Exploring a minibinder against ribosomal protein uL22

The target is large ribosomal subunit protein uL22 from Chloroflexota: MGAEVLARAKHVPMPARKVRRVVDRIRGLKADEALELLHVLPHAAALPVAKLIRSAIANAEENFGMSRDGLYVAKIAADDGPGVMPGKGWRRRFGGRGRSRPIRKRSSHLTVVLEEKVTSD

The starting design is a helical minibinder of 79 residues: SEAAYFIRLMRRSIELIEEAAEGGGYAKLARQAERRAKVLRKRVKKYEGLPREQRQARELLRRVERLIREYRRLAREAQ

The predicted pose of the binder on its target:
Amino acid sequence: MGAEVLARAKHVPMPARKVRRVVDRIRGLKADEALELLHVLPHAAALPVAKLIRSAIANAEENFGMSRDGLYVAKIAADDGPGVMPGKGWRRRFGGRGRSRPIRKRSSHLTVVLEEKVTSD
Amino acid sequence: SEAAYFIRLMRRSIELIEEAAEGGGYAKLARQAERRAKVLRKRVKKYEGLPREQRQARELLRRVERLIREYRRLAREAQ
């Protein structure tokens, strides 16, 4: 029912499971509070999640005139992506017991929905 | 389309301002309405090639401008 601003980040180079640990902790928080928590979390996934939330906040402010103080993380989810090939193939190992295929790095897609709540004080 | 999405979201955002007005706090709400008006003025210009969406943006702008005037008046009276 609220005004909702959507943002996505595709092809995040980490498995969705690792990202879910982070997004599950911030679901429902005010956007600014979520950023504060992400700043102190020890997980690598906090960085791309924080980047996505900052982008969504900027979009809400610039394109819709919303106040960041009234934005909440209404929905956030990570889904499995198609995988990311290792950079430049240098990670391939010759001499690995007959293995000839590179191991695909897992990737994920992030979706966030910020919901506007307007308060009068 | 992107324009239709903007109109739908902005209309809902303005409705949230109107709903919050039942609780007072008119100076803050007037400032929030002013931020919406600023964005709407840009979109009215942007939508010159989209007559339906431009008309809708103008309607929302007039609605917001009335809210700004009303809430500024009420904020002065509440002091």

The site brings together the target's N-terminal residues, the helix end and loop from E62 to S67, and the C-terminal stretch from E116 to D121. The binder meets it with helices 1 and 2. All structures and binding outcomes described here are computational predictions, not measurements. Each round makes a replacement in the running best, which at first is the starting design.

Q: Round 1 reverses a charge on binder helix 2 with R35D. What happens?

A: The variant performs about as well as the running best in silico and is not kept. R35 hydrogen-bonds to the backbone of target G65 and M66, whereas aspartate only rests against G65. Those hydrogen bonds appear to be dispensable.

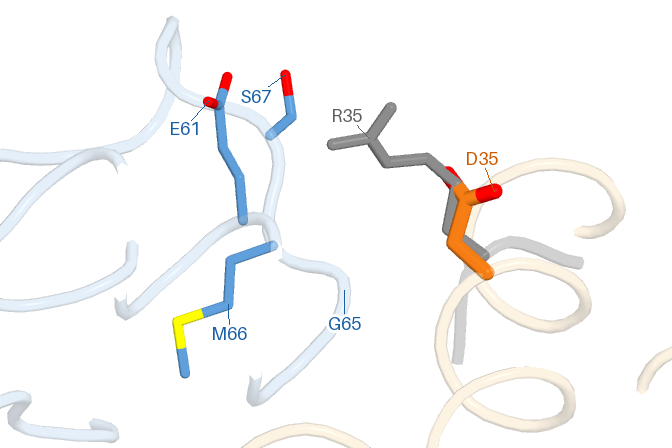
R35D is shown with the old side chain in gray, the new one in orange, and target E61, G65, M66 and S67 in blue. The close-ups each come from a single predicted structure, whose polar contacts are dashed; some don't hold up in repeat predictions, and the text doesn't count them.

Q: How does L9W, which enlarges a hydrophobic side chain on binder helix 1, fare in round 2?

A: It underperforms in silico, so leucine stays. L9 lies against target A3, F64 and M66, but with tryptophan the binder cannot be placed reliably. The double ring may be too bulky for this space.

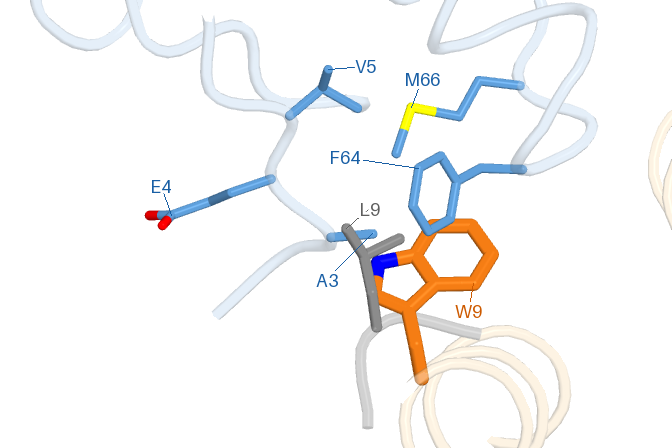
L9W is shown with target A3, E4, V5, F64 and M66.

Q: Round 3 tries R36L on binder helix 2. What comes of trading a charge for a hydrocarbon?

A: The modelled interface deteriorates, and the replacement is dropped. R36 packs against target G65, hydrogen-bonds to its backbone and forms a salt bridge with target E116. Leucine can make neither polar interaction, which may be why the variant's pose is uncertain.

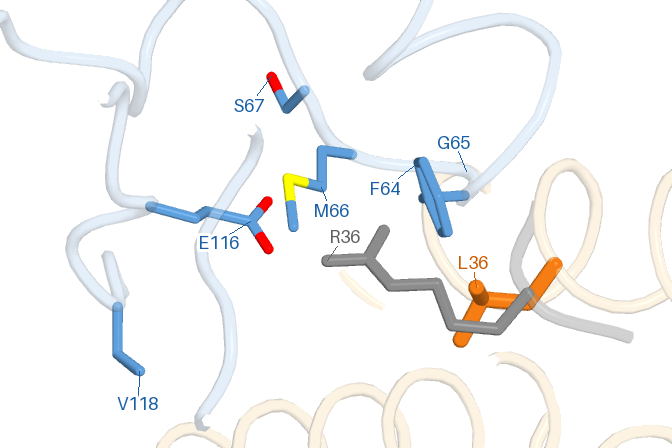
R36L appears beside target F64 to S67, E116 and V118.

Q: What about a neutral, polar side chain at the same position, R36Q, in round 4?

A: The modelled interface holds about level, so arginine remains. Q36 lacks the salt bridge but still touches target G65 and hydrogen-bonds to the backbone of target F64. Nearby contacts rearrange: binder Q32 gains a hydrogen bond to target E116, for example, while binder I17 loses target V118. Set beside leucine, this suggests that hydrogen bonding matters more here than charge.

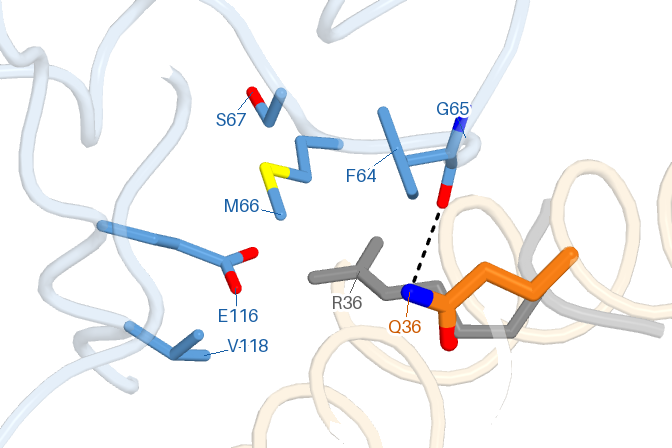
R36Q appears beside target F64 to S67, E116 and V118.

Q: In round 5, what does R12L do on binder helix 1?

A: This variant underperforms the running best in silico and is set aside. R12 lies along target G2 and A3 and hydrogen-bonds to the backbone of target M1. With leucine no dependable pose emerges, perhaps because the long hydrogen-bond donor helps hold the target's N-terminus.

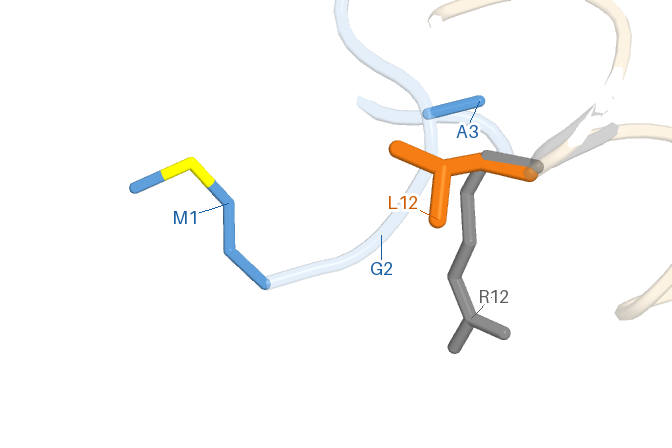
R12L is drawn with target M1, G2 and A3.

Q: Round 6 shortens and neutralizes a side chain on binder helix 2 with K28N. What is the effect?

A: There is little change in silico, and lysine stays. K28 hydrogen-bonds to the backbone and side chain of target T119 and pairs with the charge of target D121. Asparagine instead bonds to the backbone of target T119 and S120, which may offset the lost salt bridge.

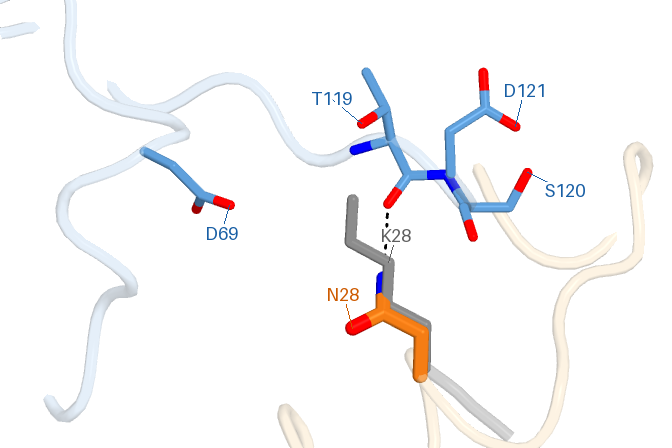
K28N is drawn with target D69, T119, S120 and D121.

Q: How does the design respond in round 7 when L29A trims the next binder residue?

A: Its modelled interface deteriorates, so leucine is retained. L29 sits against target S120, and the alanine variant has no well-defined placement. A methyl group is probably too short to support the target's tail.

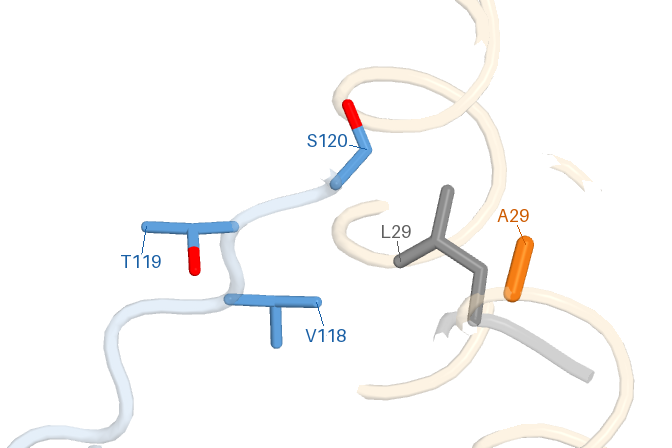
L29A is shown with target V118, T119 and S120.

Q: Round 8 turns an amide into an acid on binder helix 2. How does Q32E compare?

A: It outperforms the running best in silico by a large margin and is carried forward. Q32 only grazes target S67 and V118, whereas E32 hydrogen-bonds to S67. A carboxylate is a strong hydrogen-bond acceptor, so it plausibly secures this loop with almost no change in size, even though the like charge of target E116 is close.

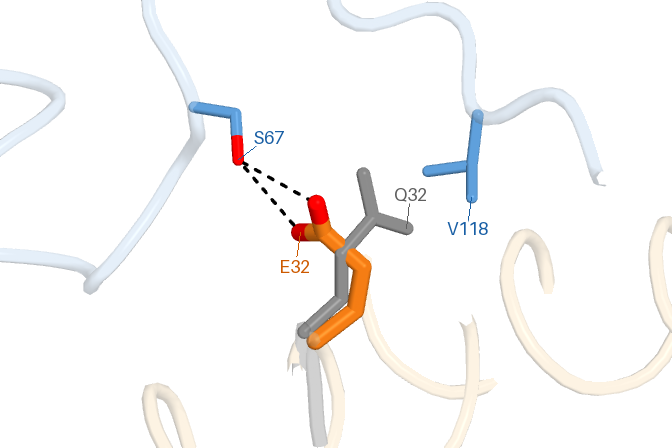
Q32E is shown with target S67 and V118.

Q: Round 9 makes the same chemical change on binder helix 3. What does Q56E do?

A: The modelled interface is essentially unchanged, and the replacement is not adopted. Neither glutamine nor glutamate makes a lasting contact with the target from this position.

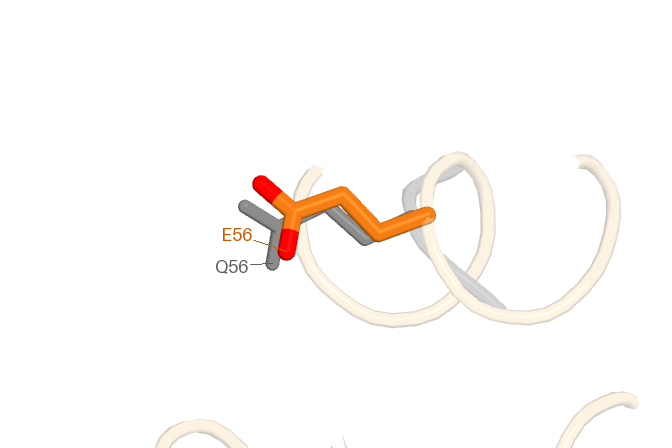
Q56E is shown with no target residue near enough to draw.

Q: What follows in round 10 when F6W enlarges an aromatic side chain on binder helix 1?

A: The modelled interface improves, and W6 joins E32 in the running best. Like phenylalanine, tryptophan packs against target F64, but it also hydrogen-bonds to the backbone of target N63. Its ring NH offers a donor that phenylalanine lacks, a likely advantage at a helix end, where backbone carbonyls are often exposed.

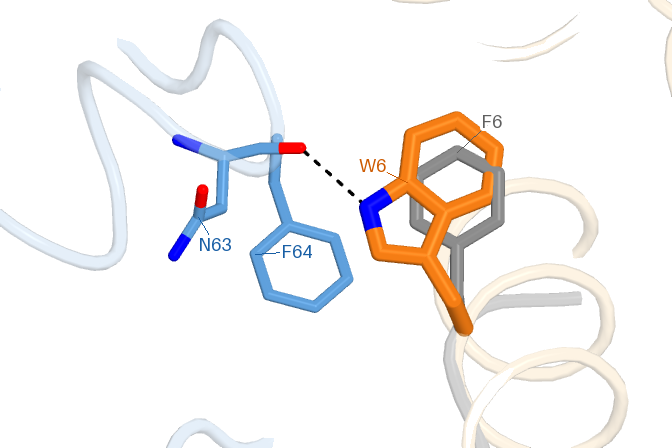
F6W appears beside target N63 and F64.

Q: Round 11 puts a long, flexible, nonpolar side chain on binder helix 2. How does R36M fare?

A: It underperforms badly in silico, and arginine stays. Methionine cannot reproduce arginine's hydrogen bond to the target G65 backbone or its salt bridge with target E116, and the variant cannot be positioned with confidence. Of the replacements tried here, only polar glutamine is tolerated, which suggests that length alone is not enough.

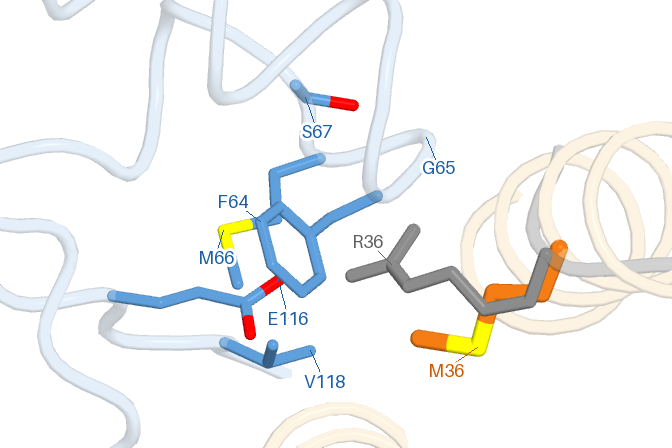
R36M is laid onto the earlier design's pose, with target F64 to S67, E116 and V118.

Q: And what does methionine do one binder position earlier, as R35M in round 12?

A: The result is roughly a tie in silico, leaving the running best as it is. M35 still leans on target G65 but gives up arginine's hydrogen bonds to target S67 and the G65 and M66 backbone. As with aspartate, bonds that look useful in a structure seem to contribute little.

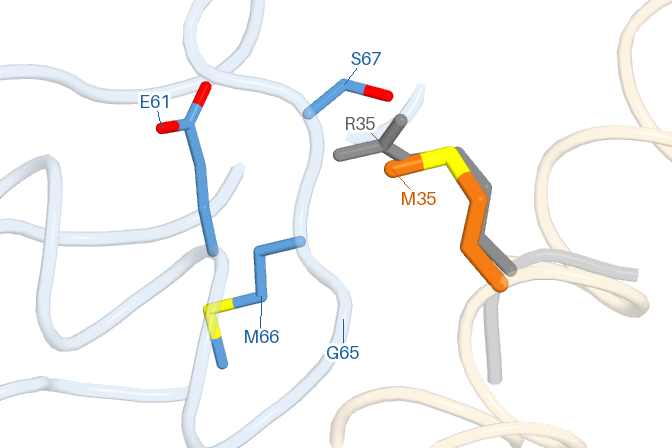
R35M is drawn with target E61, G65, M66 and S67.

Q: Round 13 reverses a charge on binder helix 1 with R12E. What is the outcome?

A: The modelled interface deteriorates, so R12 is kept. Glutamate still touches target A3 but loses the contact with target G2 and the bond to the target M1 backbone. Binder L16 picks up G2, apparently without making up the difference. Neither glutamate nor leucine offers a side-chain donor, a plausible common cause.

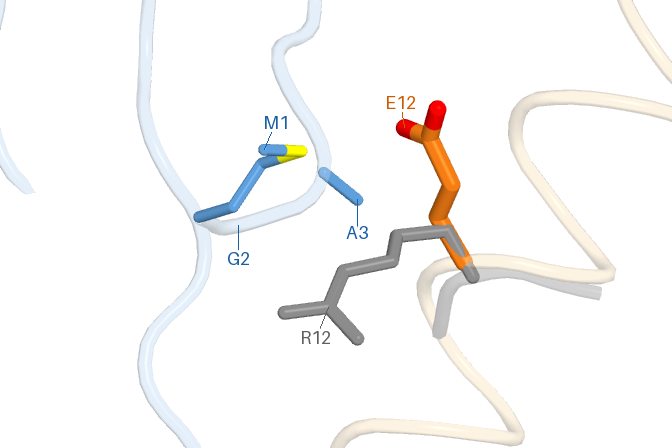
R12E is drawn with target M1, G2 and A3.

Q: In round 14, how does making a position on binder helix 2 hydrophobic with E32L turn out?

A: The modelled interface deteriorates sharply, and glutamate stays. Leucine removes the like charge near target E116, but it cannot hydrogen-bond to target S67 and only brushes S67 and V118. Binder R35 also loses its bond to S67, and binder Y5 its bond to the target E4 backbone. These losses seem to outweigh any relief from repulsion.

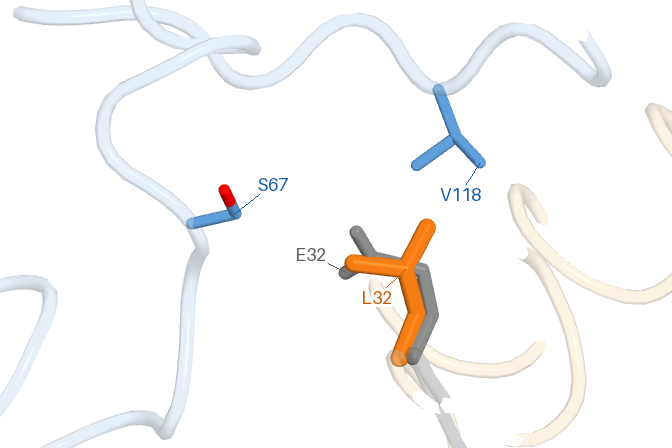
E32L is shown with target S67 and V118.

Q: Round 15 tries a polar ring at that position. What does E32H bring?

A: It underperforms the running best by a wide margin in silico and is discarded. Histidine settles against target V118 instead of bonding to target S67. Binder G24 gains a backbone hydrogen bond to target S120, but binder K28 and R35 lose their bonds to the target's backbone. Since neither histidine nor glutamine matches glutamate, polarity alone appears insufficient.

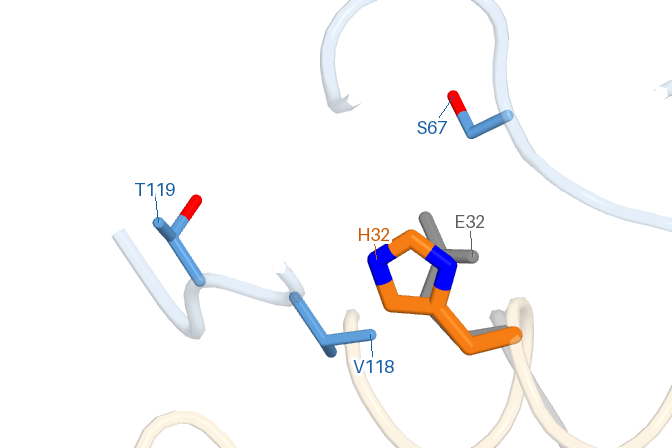
E32H is shown with target S67, V118 and T119.

Q: Round 16 places a smaller, more polar residue on binder helix 1. How does L9T compare?

A: This variant outperforms in silico and becomes the running best. L9 at this stage touches target A3, E4 and F64, and threonine keeps only F64. However, binder Y5 now reaches target F64 and hydrogen-bonds to the target L6 backbone, and binder L16 meets target G2, although binder R35 loses its bond to target S67. A smaller residue may let its neighbors settle closer, which also fits the setback with tryptophan here.

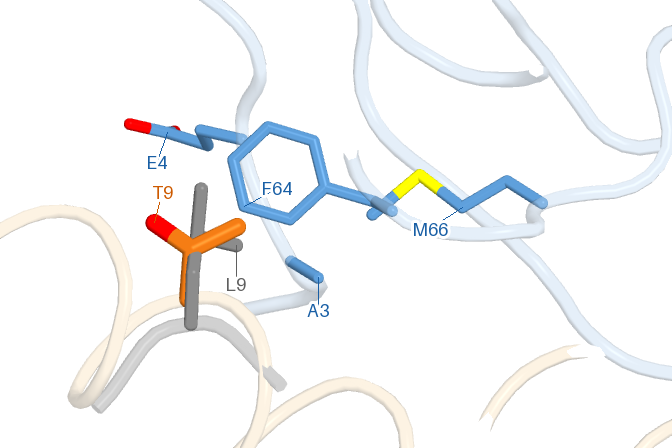
L9T appears beside target A3, E4, F64 and M66.

Q: What happens in round 17 when Q54R adds a positive charge to binder helix 3?

A: Performance in silico stays about the same, and glutamine remains. Neither side chain engages the target in a sustained way.

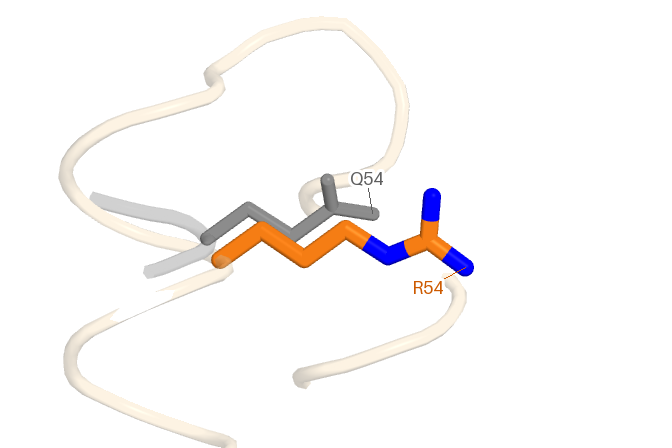
Q54R is shown with no target residue within drawing range.

Q: Round 18 reverses a charge on binder helix 3. What does E65R do?

A: The modelled interface is much as before, so the replacement is left out. Binder position 65 has no persistent partner on the target with either charge.

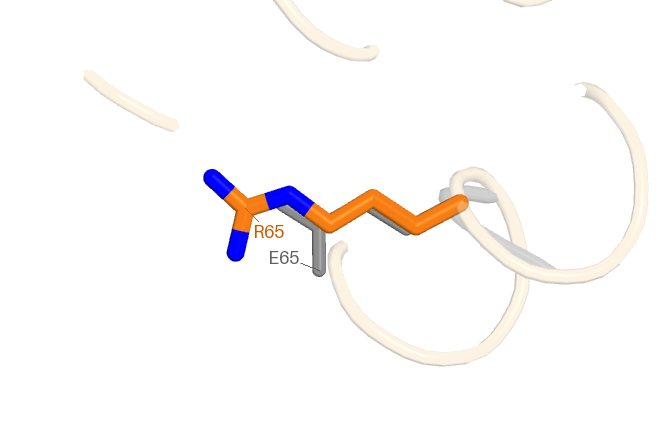
Binder replacement E65R is shown with no target residue close enough to include.

The overall best design carries F6W+L9T+Q32E. It far outperforms the starting design in silico, and its interface is predicted with confidence. Its sequence is: SEAAYWIRTMRRSIELIEEAAEGGGYAKLAREAERRAKVLRKRVKKYEGLPREQRQARELLRRVERLIREYRRLAREAQ

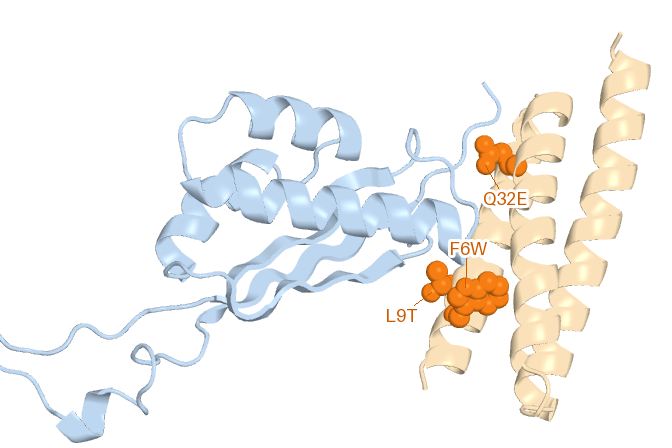
The whole final complex shows the target in pale blue and the binder in pale orange, with side chains that differ from the start as orange spheres.

On binder helix 1, the predictions favor surrounding target F64 with Y5, W6, T9 and M10, helped by V39 from helix 2. Position 6 suits an aromatic ring that can also donate a hydrogen bond to target N63, and position 9 suits a small residue such as threonine. Binder R12 supplies a long donor for the target's N-terminal backbone. Binder S13 bonds to target E116, and binder L16, I17 and A20 cover target V118, though no round tests these positions.

On binder helix 2, the predictions most clearly favor glutamate at 32, facing target S67. They also favor a hydrogen-bonding side chain at 36, either arginine or glutamine, and the bulk of leucine at 29. Lysine and asparagine serve about equally at 28, while position 35 and the tested sites on helix 3 tolerate change. The choices predicted to weaken binding, and so to avoid, are tryptophan at 9, leucine or glutamate at 12, alanine at 29, nonpolar residues at 36, and giving up the glutamate at 32.